Mutating a nanobody against a Halopseudomonas pachastrellae protein

The target is the tetracyclin repressor-like C-terminal domain-containing protein of Halopseudomonas pachastrellae.

Target sequence: MHVVSPSLVSPEQRFAAALKQAQAAGEIRPEVDCDRLARLLQAQVIGLRCFTERATDAAHFVELAEDMGALLATYLTP

Starting nanobody, numbered sequentially like the target: QVQLVESGGGLVQAGGSLRLSCAASGSIFLFAIWGWYRQAPGKQRELVAAITPEDITSYADSVKGRFTLSRDNAKNTVYLQMNSLKPEDTAVYYCNVRFRDQYWGQGTQVTVSS

Structure prediction before any mutation:
């Protein structure tokens, strides 16, 4: 069996690692499941990429990204 | 508080390139949106480019294909690589960070001579 591994960590795995580091530093509440949050971030990435592929001005992109960030802010330590 | 320091502006000939930098001092926002805006004399400030924490970028039509926005998380810095500059790109360029609050830099002048 020959396996070609690019040794690349998936975007979701990179998000999960960064979130766990932030949680350990006290920036994200300790009860948050960072693997689940990483999947939510991946869904956001897919949505933002689809949005940018449509003929939509950058101001609307910023508004959407800001709103998505505000929803994610509920996971941060107050 | 977050303070933003822009650098890299200057005078350049049409067709030339500049790289703007914006470094944040203070706390970093995990979900913050970084952006560059510009304002030419007598005109309204306009969005040039924005980048998300996931490195998704969006560009104004007038700069698409010529400007590239990137981020270095380790340095808490974003970069705007401006290629194929035109006289109409002449403006003061402002760095912006958005999350709960907005933070603006002081601006850096870019002048493109013909």
């Amino acid at each position: 069996m020959h396996v070609v591994s690019p040794s690349l960590v998936s975007p979701e795995q990179r998000f999960a690692a960064a979130l766990k580091q932030a949680q350990a530093a006290g920036e994200i509440r300790p009860e948050v499941d960072c693997d689940r949050l990483a999947r939510l971030l991946q869904a956001q990435v897919i949505g933002l990429r689809c949005f940018t592929e449509r003929a939509t001005d950058a101001a609307h992109f910023v508004e959407l990204a800001e709103d998505m960030g505000a929803l994610l802010a509920t996971y941060l330590t107050p | 508080q977050v303070q933003l320091v822009e650098s890299g502006g200057g005078l350049v000939q049409a067709g030339g390139s500049l790289r703007l930098s914006c470094a944040a001092s203070g706390s970093i926002f995990l979900f913050a949106i970084w952006g560059w805006y510009r304002q030419a004399p007598g005109k309204q400030r306009e969005l040039v480019a924005a980048i998300t924490p996931e490195d998704i970028t969006s560009y104004a039509d007038s700069v698409k294909g010529r400007f590239t926005l990137s981020r270095d998380n380790a340095k808490n810095t974003v970069y705007l690589q401006m290629n194929s500059l035109k006289p109409e790109d002449t403006a003061v360029y402002y760095c912006n960070v958005r999350f709960r609050d907005q933070y603006w830099g002081q601006g850096t002048q870019v002048t493109v001579s013909s």

Every structure and binding effect described here is a computational prediction, not a measurement.

Round 1. Q: Does the starting nanobody gain or lose predicted affinity with S27→F in CDR1 and I56→V in CDR2? A: It gains. Binder S27 had no stable contact, whereas F27 rests against target E27. The shorter V56 gives up target V45 but keeps L48, R49 and F61. Either mutation could be responsible. This variant becomes the template, the best design so far, on which new mutations are made.

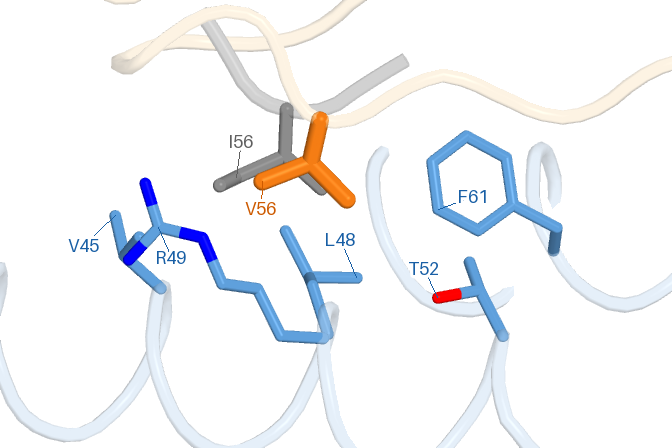
I56→V near target V45, L48, R49 and F61, with the old side chain gray, the new one orange and target residues blue. In every panel, a dashed line is a polar contact in that particular model; the text goes by what most predictions agree on, which may be fewer bonds.

Round 2. Q: In CDR3, do F99→L and R100→V help or hurt? A: They hurt predicted binding badly. Binder F99 lay against target G69, A73 and L76, while R100 touched L76 and hydrogen-bonded to the T77 backbone. Valine's side chain cannot make that bond, but the variant has no reliable pose in which to check the cause.

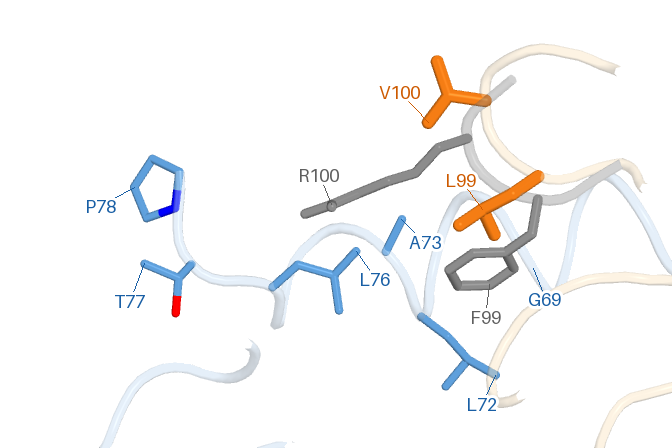
F99→L and R100→V near target G69, A73, L76 and T77.

Round 3. Q: With F27→L and F29→Y in CDR1, which way does predicted binding move? A: Downward. The binder loses the ring that met target E27 and adds a hydroxyl to the ring that met L76. That polar group may suit a leucine neighbor poorly, though the new pose is too uncertain to say.

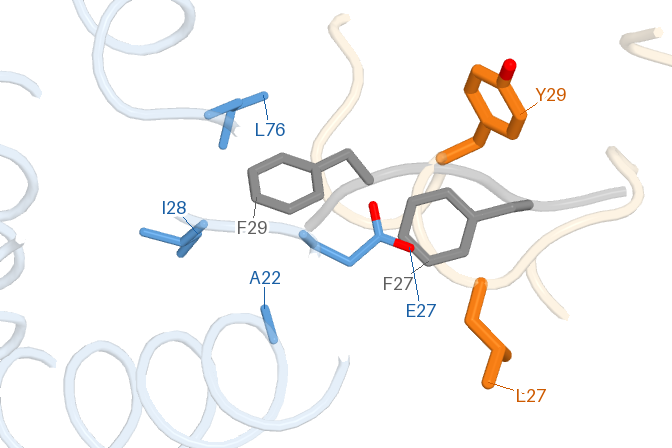
F27→L and F29→Y, with the variant laid onto the earlier pose, near target E27 and L76.

Round 4. Q: What is the predicted consequence of F31→W in CDR1? A: Improvement, and a large one. Binder F31 touched target L19, L41 and L72. W31 leaves L19, keeps the other two, reaches Q44, V45, L48, M68 and G69, and hydrogen-bonds to the A65 backbone. The larger indole probably fills this mostly nonpolar space between helices better, and its NH offers a donor that phenylalanine lacks. This is the new template.

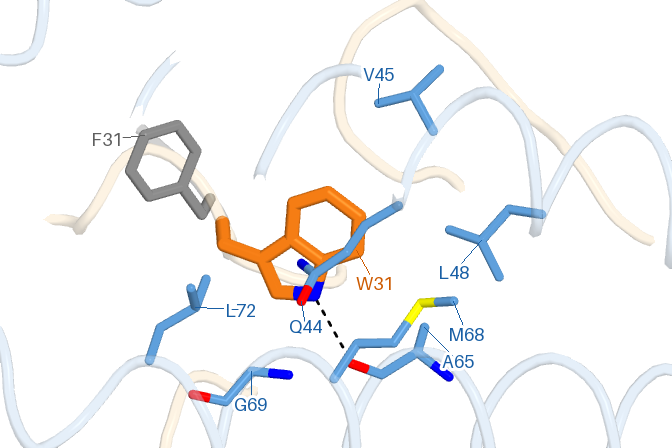
F31→W among target Q44, V45, L48, A65, M68, G69 and L72.

Round 5. Q: Would F27→S with W31→F help or hurt the interaction? A: Hurt, severely, in the prediction. Binder S27 lets go of target E27, and F31 retreats to L19, L41 and L72 without the hydrogen bond. Neighboring binder residues F29 and L30 also lose contacts, suggesting that CDR1 settles as a unit.

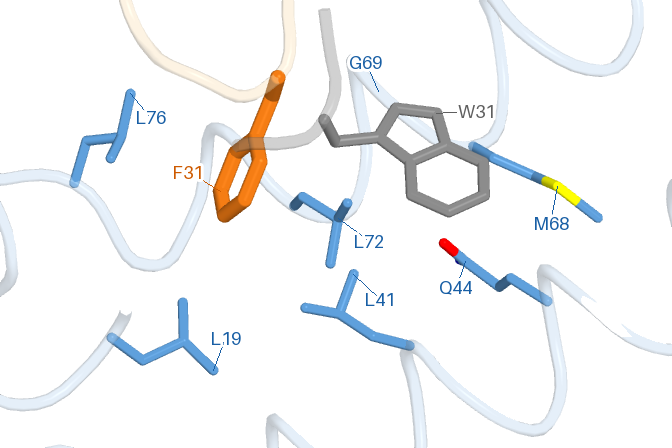
W31→F near target L19, L41, Q44, M68 and L72.

Round 6. Q: Does pairing W31→F with P53→V in CDR2 gain or lose predicted affinity? A: It loses. Binder V53 keeps proline's contact with target F15 and adds V45. However, F31 touches only F15, L41 and L72, and binder F27 and F29 shed contacts. The extra packing in CDR2 apparently cannot replace the indole.

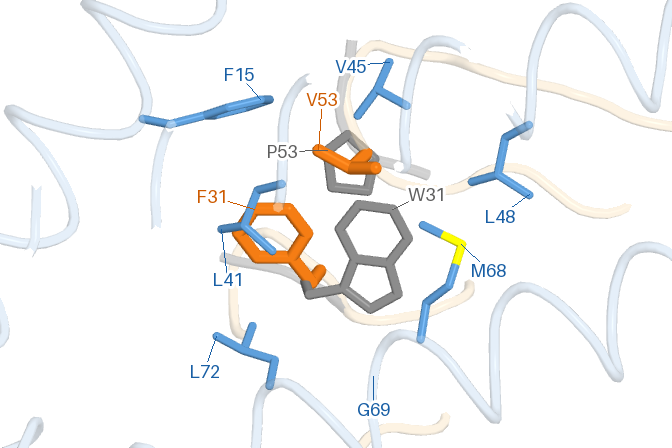
W31→F and P53→V near target F15, L41, V45 and L72.

Round 7. Q: Do F29→M and I33→V, both in CDR1, help or hurt? A: They hurt predicted binding greatly. Binder F29 covered target L19, L72 and L76, but flexible M29 finds no lasting contact. V33 keeps target A65 and loses E66. Both residues remain nonpolar, so shape and reach seem to matter as well.

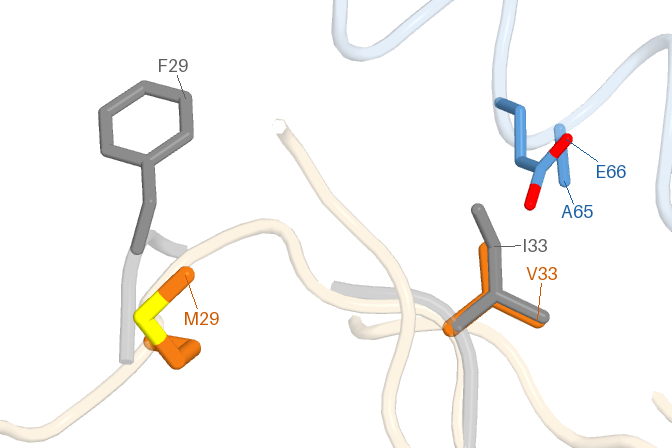
F29→M and I33→V, with the old binder laid onto the new pose, near target A65 and E66.

Round 8. Q: Which direction does predicted binding take with F29→Y, L30→H and, in CDR2, S58→D? A: Steeply downward. Binder Y29 has no stable partner, and H30 trades target F15, L19 and L41 for a hydrogen bond to E27. W31 shifts away from target Q44, V45 and L48. Binder D58 adds target T52 to A58 and F61. The more polar CDR1 may fit this hydrophobic surface poorly.

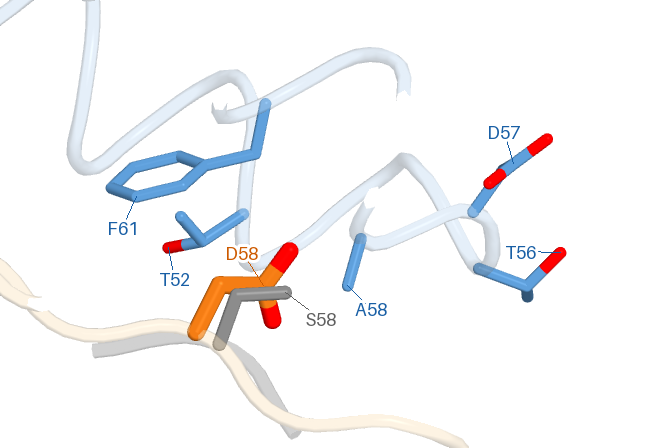
S58→D near target T52, A58 and F61.

Round 9. Q: What verdict describes the predicted effect of F29→Y with L30→P? A: Decline, and a sharp one. Of the target's leucines, binder Y29 keeps only L76. P30 merely grazes target A18, leaving F15, L19 and L41. W31 again loses target Q44, V45 and L48, so its fit seems to depend on the residues just before it.

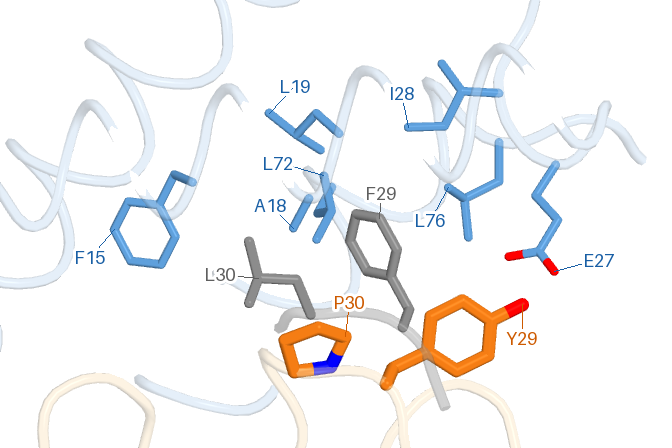
F29→Y and L30→P near target F15, A18, L19, L72 and L76.

Round 10. Q: Would L30→I with R98→H in CDR3 help or hurt? A: Help, according to the prediction. Binder I30 keeps target F15 and L19 but drops L41. H98 leaves target V62 and replaces the salt bridge to E66 with a hydrogen bond and packing. Binder R100 regains a bond to the target's T77 backbone. The contacts do not clearly explain the gain, but the salt bridge appears dispensable. Both mutations enter the template.

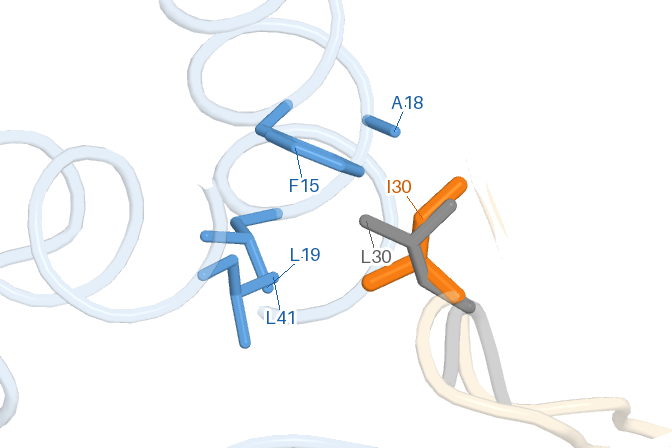
L30→I near target F15, L19 and L41.

Round 11. Q: Does E54→D in CDR2 gain or lose predicted affinity? A: It loses. Binder E54 lay along target P11, F15 and V45, with a salt bridge to R14 and a backbone hydrogen bond to R49. D54 even adds a salt bridge to R49, but loses F15. Glutamate's extra methylene probably supplies reach and packing worth more than the added charge pair.

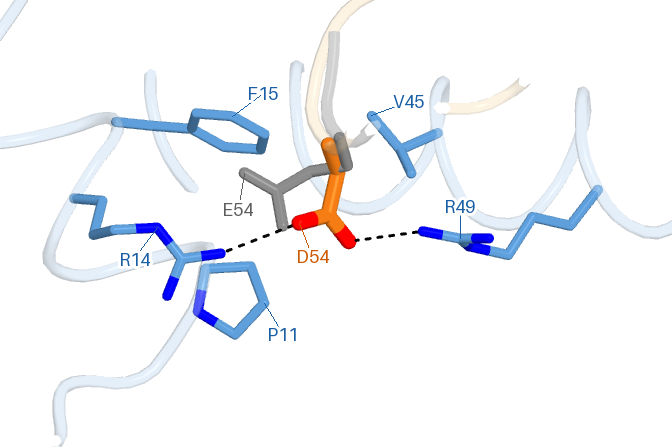
E54→D near target P11, R14, F15, V45 and R49.

Round 12. Q: Do I30→V and, in CDR2, T52→I help or hurt? A: Neither; predicted binding is about the same. Binder V30 keeps target F15 and L19 and adds A18. Binder I52 meets target L48 and F61 just as threonine did. These similar branched side chains seem to be tolerated together, and the template stays as it is.

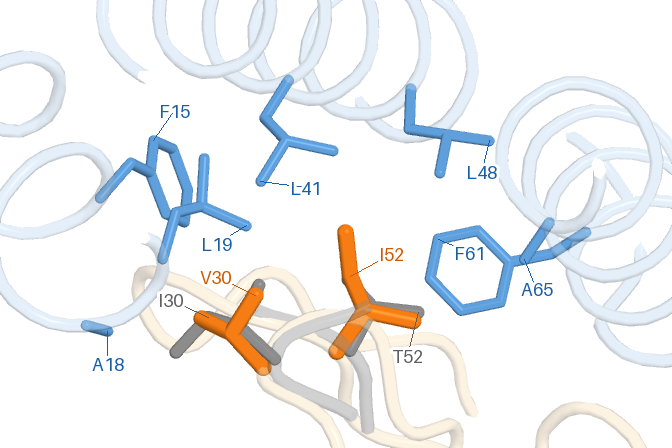
I30→V and T52→I near target F15, A18, L19, L48 and F61.

Round 13. Q: For I33→N, which way does predicted binding go? A: Far downward. Binder N33 still touches target A65 and hydrogen-bonds to its backbone, but loses E66. Binder F29 also comes away from target L19, L72 and L76. Isoleucine's nonpolar bulk may help seat the loop in a way the new bond cannot.

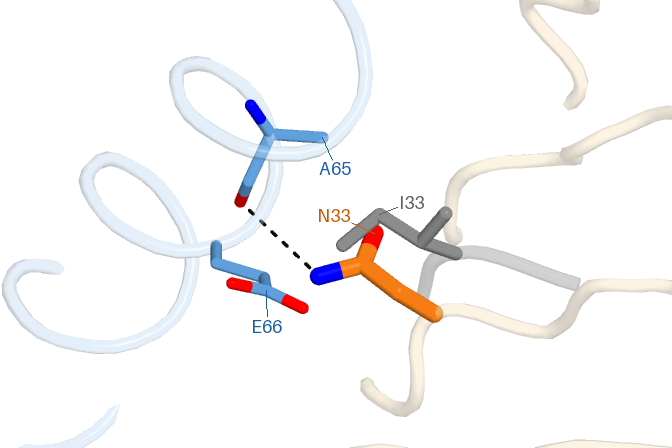
I33→N near target A65 and E66.

Round 14. Q: What is predicted for W31→N, T52→M and E54→T together? A: Decline, a major one. The binder gives up the indole between the target's helices and the charge paired with target R14, and puts a longer chain beside L48 and F61. Without a dependable pose, the blame cannot be divided.

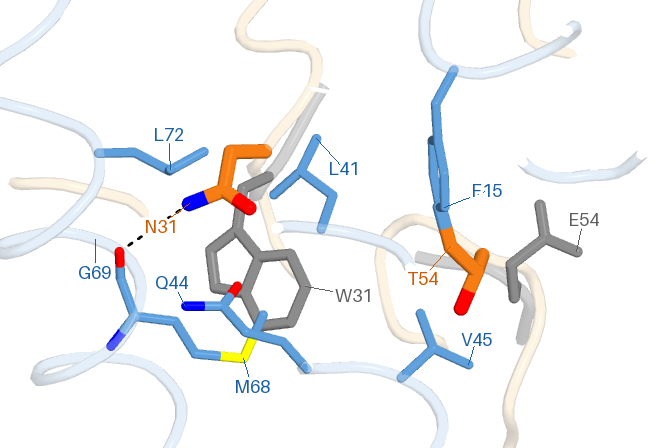
W31→N and E54→T near target F15, L41, V45, M68 and L72.

Round 15. Q: Would I33→F with S58→E help or hurt? A: Hurt, as modelled. Binder F33 adds target V62 to A65 and E66, and E58 keeps serine's contacts with target A58 and F61. Yet W31 loses its bond to the target's A65 backbone, and F29 loses target L72. The bulky ring may displace its neighbors, though the new charge could also contribute.

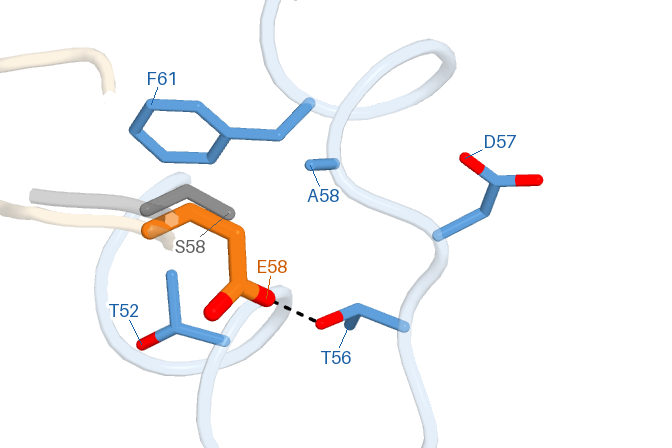
S58→E near target A58 and F61.

Round 16. Q: With I30→V, T57→K in CDR2 and H98→Y, is predicted affinity gained or lost? A: Gained. Binder V30 adds target A18, while K57, like threonine, only brushes target T52 and F61. Y98 lies against target E66 without histidine's hydrogen bond, and binder Q102 now bonds to E66. That rearrangement may help, but no mutation is isolated. All three join the template.

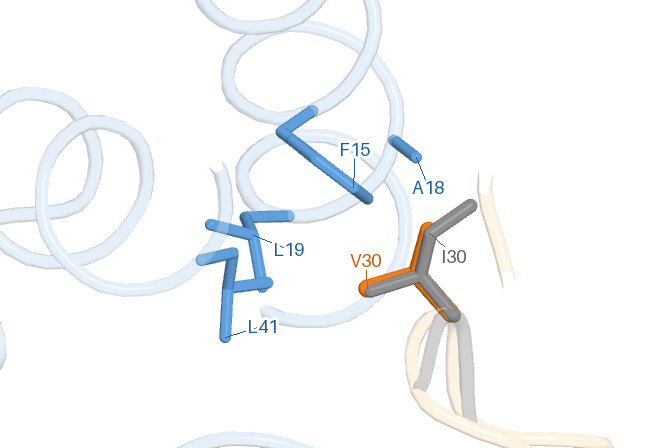
I30→V near target F15, A18 and L19.

Round 17. Q: Do F27→P, F29→L and E54→N help or hurt? A: They hurt predicted binding heavily. The binder loses the ring against target A22 and E27, the ring against L19, I28, L72 and L76, and the charge facing R14. No trustworthy pose emerges to show which loss matters most.

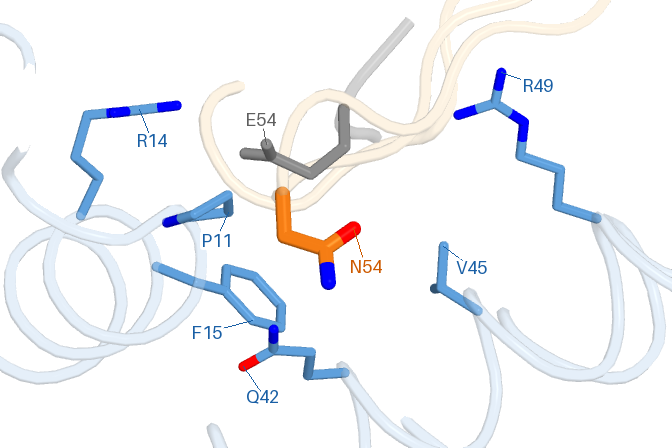
E54→N near target P11, R14, F15, V45 and R49.

Round 18. Q: In which direction do F27→S and E54→D move predicted binding? A: Sharply downward. Binder S27 leaves target A22 and E27. D54 keeps only target P11 and V45, this time without any salt bridge, and W31 loses target Q44 and L48. Shortening side chains in both loops may loosen the whole fit.

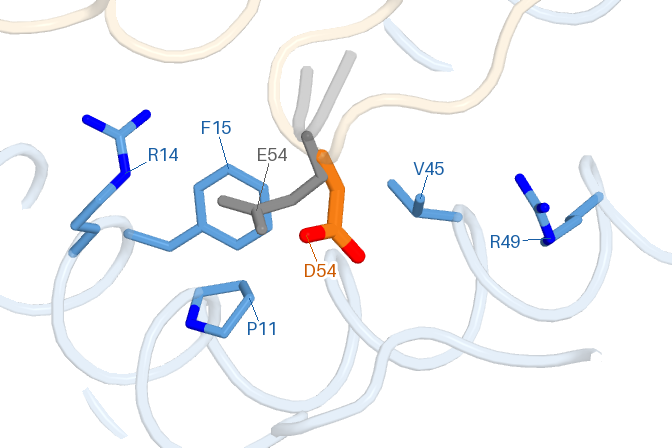
E54→D near target P11, R14, F15, V45 and R49.

Round 19. Q: What verdict sums up the prediction for W31→F with Y98→R? A: Decline, by a wide margin. Binder R98 restores the salt bridge to target E66 and the contact with V62. F31, however, touches only target F15, L19, L41 and L72, and binder F27, F29 and V30 lose contacts. The charge pair does not appear to compensate for the missing tryptophan.

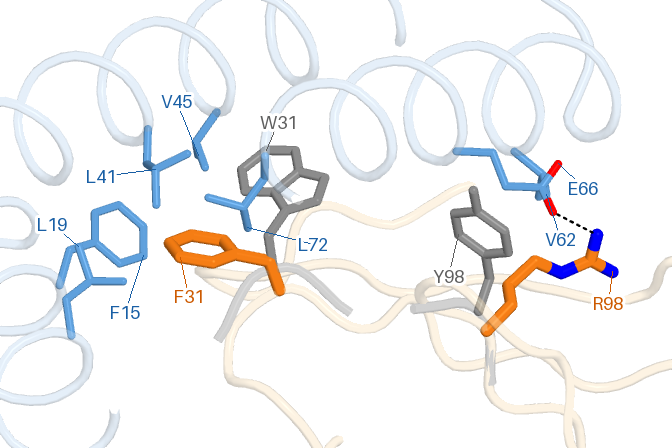
W31→F and Y98→R near target F15, L19, L41, V62, E66 and L72.

The best design is the template from round 16. It carries S27→F, L30→V, F31→W, I56→V, T57→K and R98→Y, has a confidently modelled interface, and is predicted to bind far better than the starting nanobody.

Final sequence: QVQLVESGGGLVQAGGSLRLSCAASGFIFVWAIWGWYRQAPGKQRELVAAITPEDVKSYADSVKGRFTLSRDNAKNTVYLQMNSLKPEDTAVYYCNVYFRDQYWGQGTQVTVSS

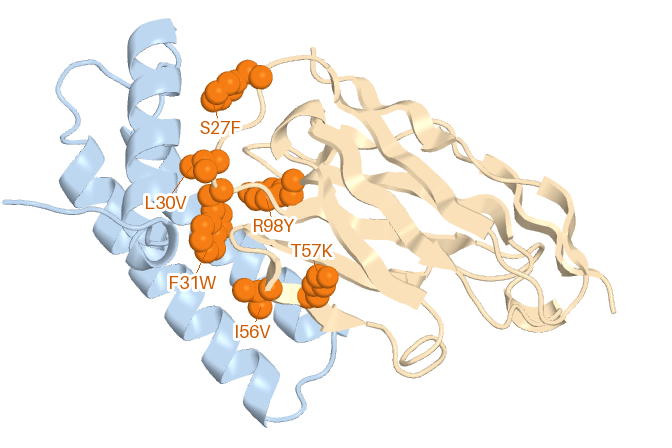
The final complex, with the target pale blue, the binder pale orange and side chains that differ from the start as orange spheres.

For this target, the predictions favor a hydrophobic CDR1 built around W31, which sits among target L41, V45, L48, M68 and L72 and bonds to the A65 backbone. Around it, they favor phenylalanine at binder positions 27 and 29, a branched nonpolar residue at 30 and isoleucine at 33. The evidence for 27, 29 and 30 comes only from combined mutations.

In CDR2, they favor glutamate at 54, long enough to touch target F15 while pairing with R14, with binder T52 and V56 against target L48 and F61. In CDR3, the better designs have histidine or tyrosine at 98 against target E66, and retain F99 and R100, the latter bonding to the target's T77 backbone.

The predictions argue against shrinking W31, shortening E54 or introducing polar side chains at binder positions 29, 30 and 33. A new hydrogen bond or salt bridge is not expected to pay off here when it costs nonpolar packing.